User: The target is archaeal nitrogen regulatory protein P-II.

Target sequence: MQEVIAIIRVNKMQSTKEALSEKGFYAMSAARALGRGKQRGLQYELKPEAPESLGYEGSGYMKYVPKRVLWITVRDDQLEAVVETIINANQTRKIGDGKIFVCPVENAIRVRTGEEGDAAII

Starting antibody Fv, each chain numbered sequentially: VH: QVQLQQSGPRLVRPSQTLSLTCAISGDSIKRKVSEWSWIRQSPSRGLEWLGRTFAGGGPRNDYAVSVKSRITVNPDTSRNQFTLQLNSVTPEDTALYYCARHRILFKYFDIWGQGTLVTVSS VL: QSALTQPASVSGSPGQSITISCTGTSSDVGLMSYVSWYQQHPDKAPKVLLYEATKRASGVSSRFSGSKSGNTASLTISGLQAEDQADYHCSSLLNRYRWVFGGGTKLTVL

Computed backbone of the complex, before any changes:
């Protein structure tokens, strides 16, 4: 049982979700995030009332870039399909394509029923 | 079922270029979760990994230090195959050559070609 | 100069258990965690038995088991059978990206 965590571009989130659905992966979680790396941040991402408190110098723009975090827990036999689907939907071969983290999951528990392991994630 | 079928000449003269081809069936060279390697076997050195490529090709290819100055491994996406070129061969390059698949999320070679015995001799 | 050292040969009788070692000659601490084991019969390509030191590949008999301790990974074959007579190779990733193989071990079933 593995958790797949993808940090991807905002404008790729919809196509990633559609590609995962085509492969039968419907259950996932998503959140907004700010990412910092070699890609420069966009100046207009800052709200006017907060720019100087974020630790940038003199330019009025932030060093962070808006991203989406997507995570999905899968069986071991589903891992390659999910990872490949996310790569195919997001790869441009340019800086900012994002990252995928694959983490082992010791156990999962369905709150409603008490089901554990792979049964809890279907 | 995934199979790797090798082809190429079995005799190469010293100082010439050894060229081999590995045709893929049941899988695609374009898969982002697969990497494709050349491995050779000789009585004196056993199995020796030579290098790998993936569907993007280019500067991310990795080669063994012992052959890095003489080797090129290229994908051919139009023919669903990949190639080995080893320049300036000597009799010490005489070996049984294999192609093999490695899945990036698992650290082993799960599918191997049939092997091609290449003799480097005058 | 292989980073992985195996014994040149081992032997055992049918029904016995035998163990083949794979010892790292590098200071790379992670080297033993990603050891894979291959069986190779004469005139055939290697076939994976184990990966990540202890996990069996699909369709591999439970007679094949793996372990690691310190700088050594081990392949154990229990209930030795005549068809187990083959060459056995260990492999891993050196410095996280370069594949290396041990020198191979010839198993003779007496």
């Amino acid at each position: 049982m593995q958790e797949v965590i993808a940090i991807i571009r905002v404008n790729k989130m919809q196509s990633t979700k559609e590609a995962l659905s085509e492969k039968g992966f419907y259950a996932m979680s998503a959140a907004r995030a700010l990412g910092r790396g070699k890609q420069r941040g966009l100046q207009y991402e800052l709200k006017p009332e907060a720019p100087e408190s974020l630790g940038y110098e003199g330019s009025g723009y932030m060093k962070y870039v808006p991203k989406r975090v997507l995570w999905i827990t899968v069986r071991d036999d589903q891992l390659e399909a999910v990872v490949e689907t996310i790569i195919n939907a997001n790869q441009t071969r340019k800086i900012g394509d994002g990252k995928i983290f694959v983490c082992p999951v010791e156990n999962a528990i369905r709150v409603r029923t008490g089901e554990e392991g792979d049964a809890a994630i279907i | 079922q995934v199979q790797l079928q090798q082809s190429g000449p079995r005799l190469v003269r010293p100082s010439q270029t050894l060229s081999l081809t590995c045709a893929i069936s049941g899988d695609s060279i374009k898969r982002k979760v697969s990497e494709w390697s050349w491995i050779r076997q000789s009585p004196s050195r056993g199995l020796e990994w030579l290098g790998r490529t993936f569907a993007g090709g280019g500067p991310r290819n990795d080669y063994a230090v012992s052959v890095k100055s003489r080797i090129t491994v290229n994908p051919d996406t139009s023919r669903n195959q990949f190639t080995l070129q080893l320049n300036s061969v000597t009799p010490e390059d005489t070996a049984l050559y294999y192609c093999a698949r490695h899945r990036i999320l698992f650290k082993y070679f799960d599918i191997w070609g049939q092997g091609t015995l290449v003799t480097v001799s005058s | 100069q292989s980073a992985l050292t195996q014994p040149a040969s081992v032997s055992g009788s049918p029904g016995q258990s035998i163990t083949i070692s794979c010892t790292g000659t590098s200071s790379d601490v992670g080297l033993m965690s990603y050891v894979s084991w291959y069986q190779q019969h004469p005139d055939k390509a290697p076939k994976v038995l184990l990966y990540e030191a202890t996990k069996r590949a699909s369709g591999v008999s439970s007679r094949f088991s793996g372990s690691k301790s310190g700088n050594t990974a081990s392949l154990t074959i229990s209930g030795l059978q005549a068809e187990d007579q083959a060459d056995y190779h260990c492999s891993s990733l050196l410095n996280r990206y370069r594949w290396v193989f041990g020198g191979g071990t010839k198993l003779t079933v007496l």

Expert: Every structure and binding outcome here comes from prediction, not measurement.

User: Is the VH L105→I variant worse at binding the target than the starting baseline?

Expert: Yes, it is predicted to be worse. VH L105, in CDR-H3, rests against the target's helical residues L79, E80 and V83. With isoleucine, the complex cannot be modelled reliably. Both side chains are hydrophobic and equal in size, so shape may matter here. Leucine stays.

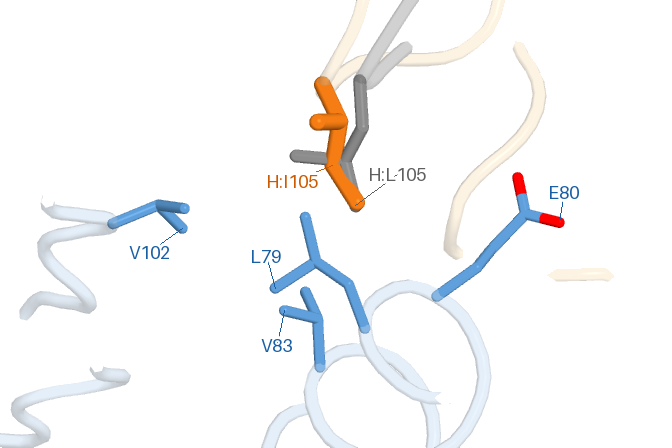
VH L105→I is shown with the old side chain gray, the new one orange, and target L79, E80, V83 and V102 blue. Dashes in these pictures mark polar contacts in a single prediction; a bond that most other predictions lack is treated as absent in the text.

User: Verdict on VH A55→W?

Expert: Detrimental, by prediction. VH A55, in CDR-H2, only grazes target R93. A bulky indole may not fit there, though the variant's placement is too uncertain to confirm that. The baseline keeps alanine.

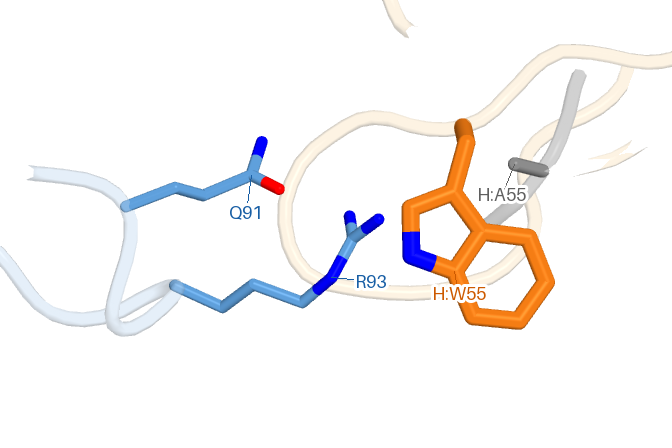
VH A55→W is laid onto the baseline pose beside target Q91 and R93.

User: Report the expected binding outcome of VH K32→P relative to the baseline.

Expert: Likely improved. In CDR-H1, VH K32 touches target I87, hydrogen-bonds to Q91 and makes a backbone hydrogen bond with E84, but its positive charge sits near target R93. Proline gives up those bonds and nestles against E84 and I87, while VH G56 gains a backbone hydrogen bond with R93. Relief of charge repulsion plausibly contributes. VH P32 enters the baseline.

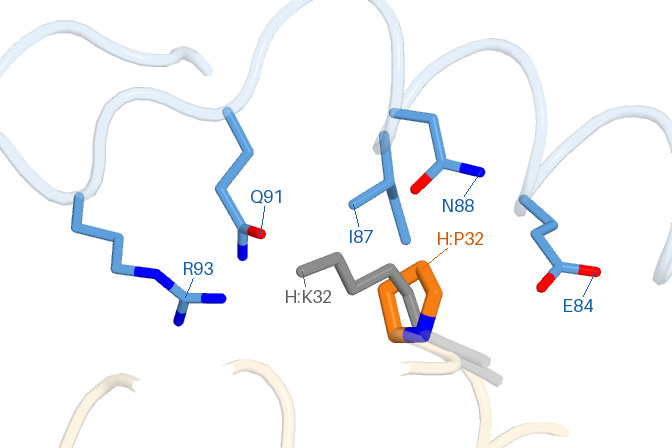
VH K32→P appears with target E84, I87, N88, Q91 and R93.

User: Is the variant with VH G57→Y and VH L105→F a worse binder than the baseline?

Expert: Yes, it is modelled as worse. VH G57, in CDR-H2, only brushes target R93, whereas tyrosine lies against Q91 and R93. Phenylalanine keeps target L79 and V83 but trades E80 for V102. Target D76 gains contact with VH F106 and a salt bridge with VL K55, while the bond between VH G56 and target R93 disappears. The new contacts apparently fail to offset the losses. Neither change can be blamed alone, and both are dropped.

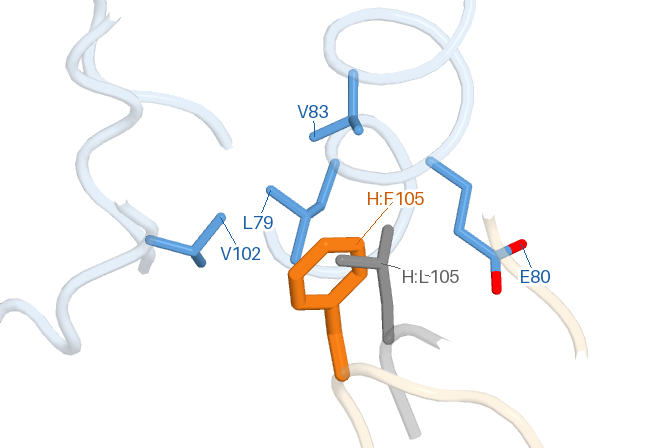
VH L105→F appears with target L79, E80, V83 and V102.

User: Verdict on VL W99→F?

Expert: Neutral, as predicted. Neither aromatic ring at this CDR-L3 position makes lasting contact with the target, which fits the outcome. The baseline stands.

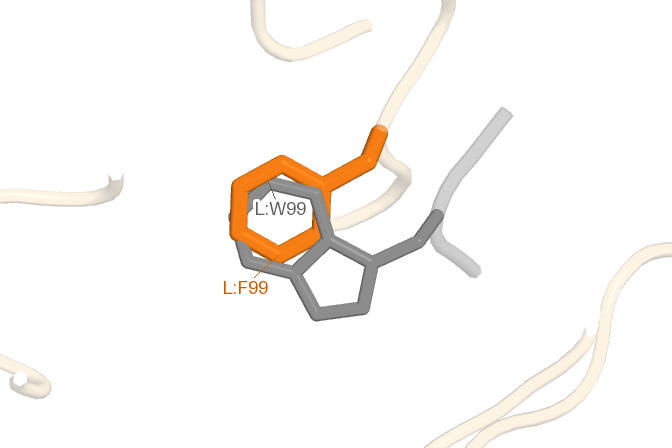
VL W99→F is shown with no target residue close enough to draw.

User: What is the expected outcome of VH P32→N with VL L31→R?

Expert: Binding is likely impaired. Asparagine still touches target I87 and adds a hydrogen bond to N88, but loses proline's contact with E84. VL position 31, in CDR-L1, has no steady target partner either way. The lost E84 contact may matter, although this trial cannot separate the changes. Neither is kept.

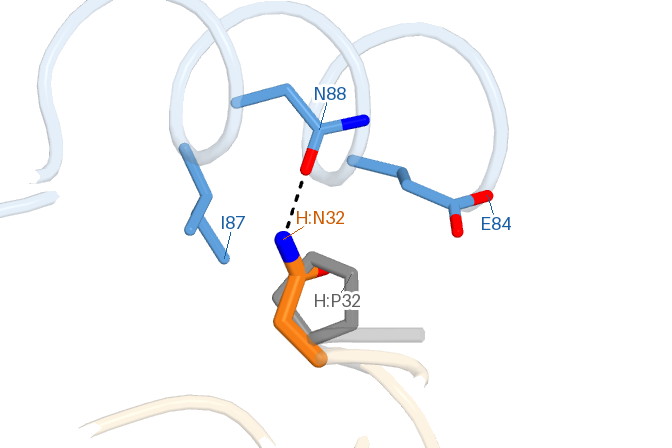
VH P32→N appears with target E84, I87 and N88.

User: Does VH R31→K with VH L105→W bind worse than the baseline?

Expert: Yes, it is predicted to be far worse. In the baseline, VH R31 of CDR-H1 forms salt bridges with target E80 and E84, and VH L105 sits against L79, E80 and V83. The variant has no dependable placement. Lysine keeps the charge but lacks arginine's broad hydrogen-bonding group, and tryptophan may be too large for leucine's site. Either could contribute, and both are discarded.

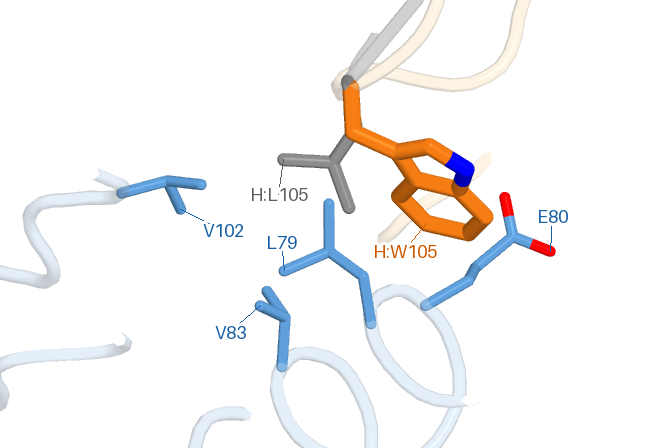
VH L105→W is laid onto the baseline pose beside target L79, E80, V83 and V102.

User: Verdict on VH R31→K with VH L105→E?

Expert: Detrimental in the prediction. The binding geometry is again uncertain, so the fate of arginine's salt bridges is unknown. Glutamate would put a negative charge beside target E80 and the nonpolar L79 and V83, a plausible mismatch, but its effect is not separated from lysine's. The baseline is unchanged.

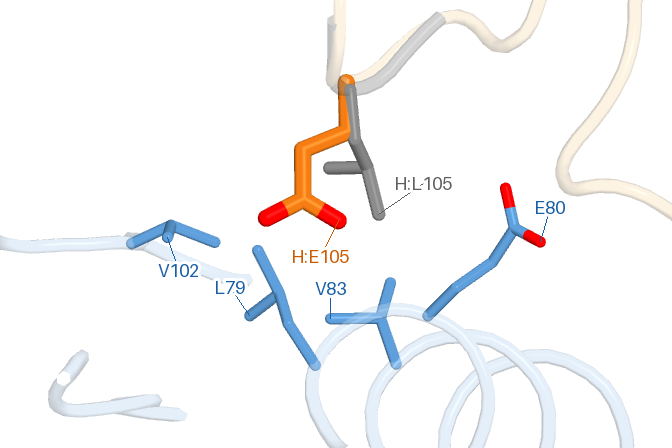
VH L105→E is overlaid on the baseline pose with target L79, E80, V83 and V102.

User: Report the expected binding outcome of VH F54→T with VH H102→Y.

Expert: Likely improved relative to the baseline. Neither VH position 54 in CDR-H2 nor 102 in CDR-H3 holds a steady target contact before or after, so contacts do not explain the gain. An effect on loop shape is possible. Both changes are carried forward.

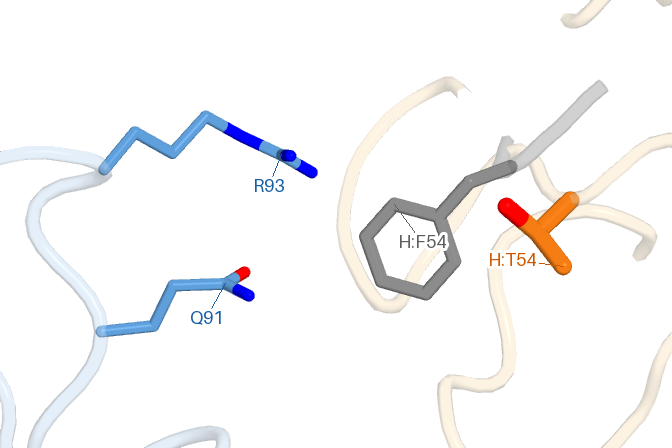
VH F54→T appears with target Q91 and R93.

User: Is the variant with VH P32→K and VH P59→G worse at binding than this baseline?

Expert: No, it is predicted to be about equivalent. Lysine retains proline's contacts with target E84 and I87, and adds a backbone hydrogen bond with E84 and hydrogen bonds to N88 and Q91. VH position 59, in CDR-H2, does not engage the target either way. Unlike the starting lysine, this one shows no close approach to target R93, which may explain why it is tolerated here. Both prolines stay.

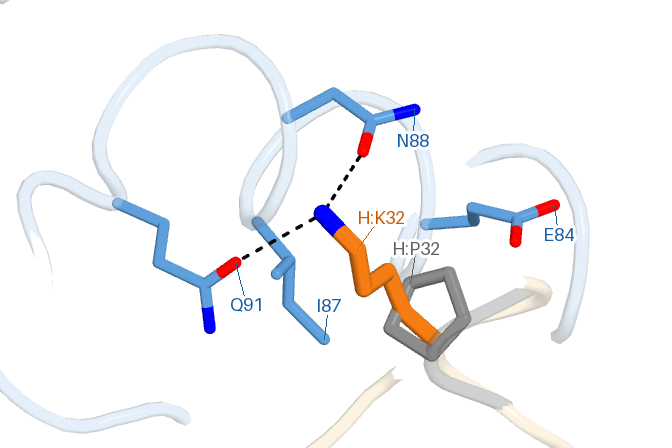
VH P32→K appears with target E84, I87, N88 and Q91.

User: Verdict on VH G56→R with VH F106→P?

Expert: Computed to be detrimental. In CDR-H2, arginine keeps glycine's backbone hydrogen bonds with target Q91 and R93. In CDR-H3, proline loses phenylalanine's contacts with target L79 and E80. Losing that aromatic surface is a plausible cause, though a positive charge near R93 could also hurt. Neither change is adopted.

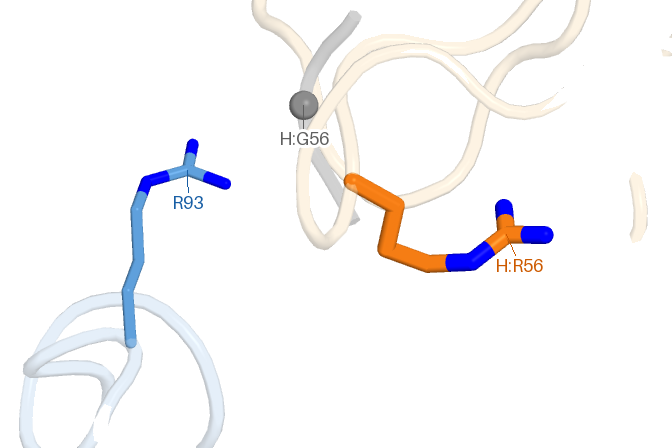
VH G56→R appears with target R93.

User: What binding outcome is expected for VH G58→N with VH L105→R?

Expert: Likely much impaired relative to the baseline. VH G58, in CDR-H2, only skims target R93, while VH L105 lies against L79, E80 and V83. The variant cannot be placed with confidence. A long, charged arginine probably suits this largely nonpolar patch poorly, even with E80 nearby, but the trial does not isolate it. The baseline holds.

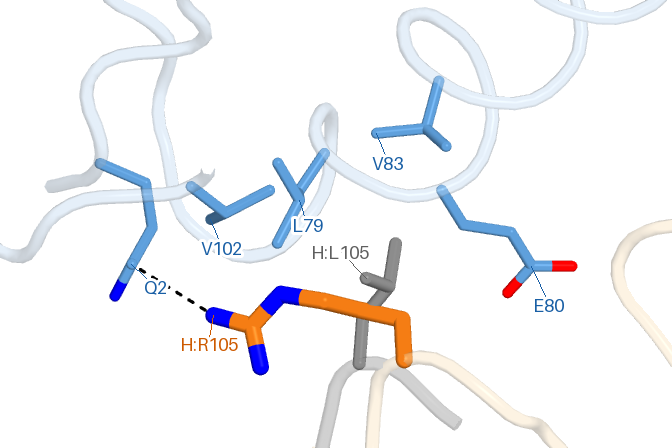
VH L105→R is laid onto the baseline pose beside target Q2, L79, E80, V83 and V102.

User: Is the VH T54→N variant a worse binder than the baseline?

Expert: No, it is modelled as roughly equivalent. One small polar residue replaces another in CDR-H2, and neither has a stable contact with the target. Threonine stays in the baseline.

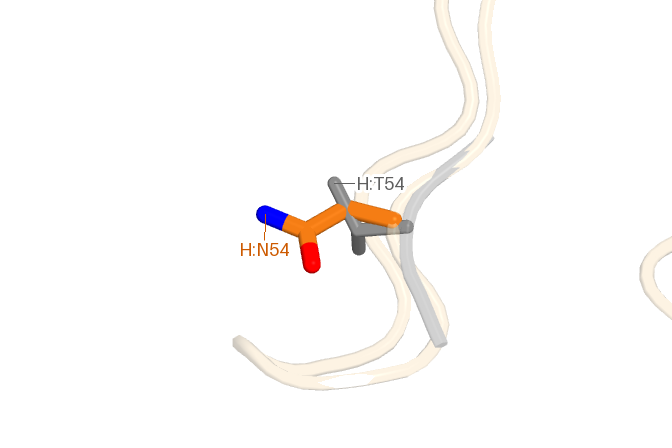
VH T54→N is shown with no target residue within drawing range.

User: Verdict on VL V29→S with VL W99→S?

Expert: Predicted to be neutral. Serine removes hydrophobic bulk from CDR-L1 and CDR-L3, but neither position consistently touches the target before or after. The changes are not kept.

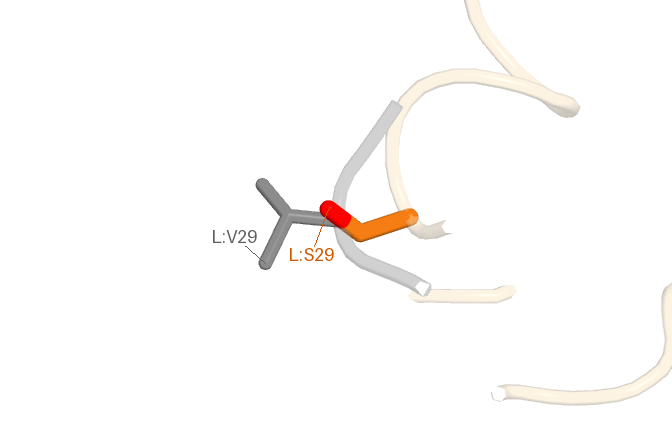
VL V29→S is shown with no target residue near enough to include.

User: Report the expected binding outcome of VH P32→Y.

Expert: Likely impaired relative to the baseline. Tyrosine keeps target I87, leans against Q91 and hydrogen-bonds to Q91 and R93, but loses proline's contact with E84. Asparagine also loses E84 in an impaired variant, whereas the tolerated lysine keeps it. This suggests that a close fit against E84 matters more than extra hydrogen bonds. Proline remains.

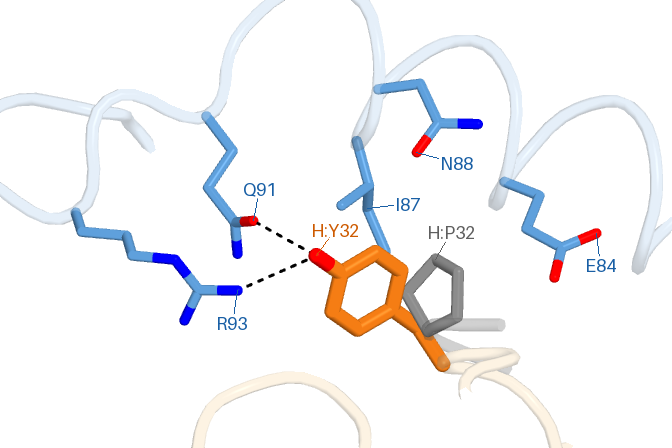
VH P32→Y appears with target E84, I87, N88, Q91 and R93.

User: Does VH K30→S with VL M32→E bind worse than the baseline?

Expert: No, its predicted binding is about the same. CDR-H1 loses a positive charge and CDR-L1 gains a negative one, but neither site has a steady target partner in either form. The baseline stays as it is.

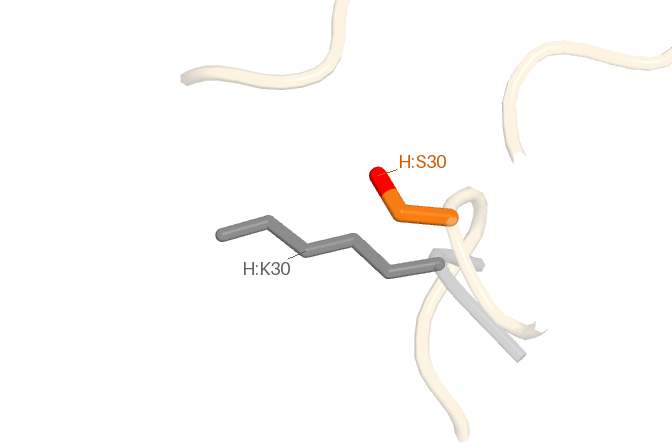
VH K30→S is shown with no target residue close enough to draw.

User: Verdict on VH T54→F with VH G58→N?

Expert: Beneficial, by prediction. The restored VH F54 makes no lasting target contact, like threonine, and VH N58 only grazes target R93, like glycine. The backbone hydrogen bond with R93, however, moves from VH G56 to VH G57, suggesting that CDR-H2 settles differently. Neither change can be credited alone, and both enter the baseline.

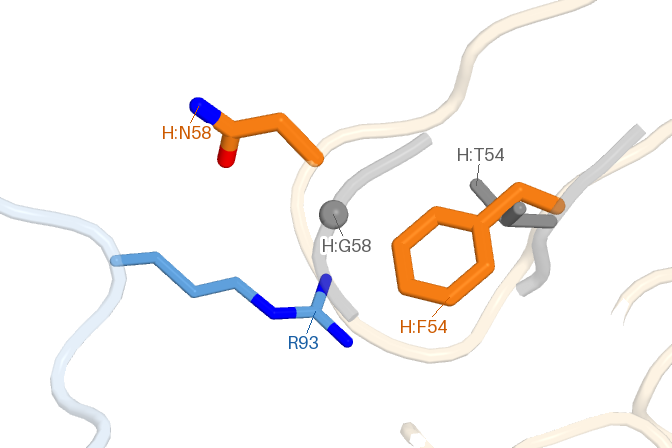
VH G58→N and VH T54→F appear with target R93.

User: Which design is best overall?

Expert: The current baseline, which differs from the start by VH K32→P, G58→N and H102→Y. It is predicted to bind far better than the start, with moderate confidence in its modelled interface.

Final sequence: VH: QVQLQQSGPRLVRPSQTLSLTCAISGDSIKRPVSEWSWIRQSPSRGLEWLGRTFAGGNPRNDYAVSVKSRITVNPDTSRNQFTLQLNSVTPEDTALYYCARYRILFKYFDIWGQGTLVTVSS VL: QSALTQPASVSGSPGQSITISCTGTSSDVGLMSYVSWYQQHPDKAPKVLLYEATKRASGVSSRFSGSKSGNTASLTISGLQAEDQADYHCSSLLNRYRWVFGGGTKLTVL

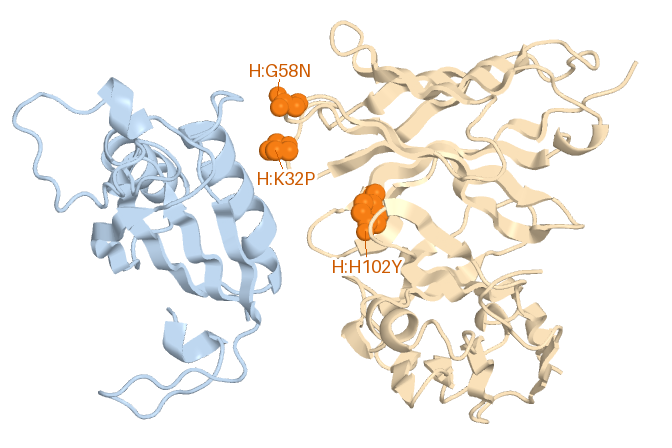
The final complex is shown with the target pale blue, the binder pale orange, and side chains that differ from the start as orange spheres.

User: What does this target want from a binder?

Expert: The predictions favor VH loops covering the target's helical surface from L79 to I87 and reaching its loop residues Q91 and R93. Positive side chains suit the acidic part: VH R31 pairs with target E84 and VH R103 with E80, while the small, nonpolar VH V33 touches both glutamates.

Hydrophobic contact comes from VH L105, against target L79, E80 and V83, and VH F106, against L79 and E80. Leucine is favored at VH 105. Every variant replacing it fares worse, although only isoleucine is tried alone. VH 32 suits compact, uncharged proline against target E84 and I87, with lysine comparable in one combination. VH G56 and G57 meet target Q91 and R93 through backbone hydrogen bonds, which need no large side chain.

The predictions argue against bulk at VH 55, reshaped or charged residues at VH 105 and, more tentatively, losing the VH F106 ring or placing positive charge close to target R93. Variants changed only in VL make little difference, and added hydrogen bonds do not reliably repay a lost fit against the helix.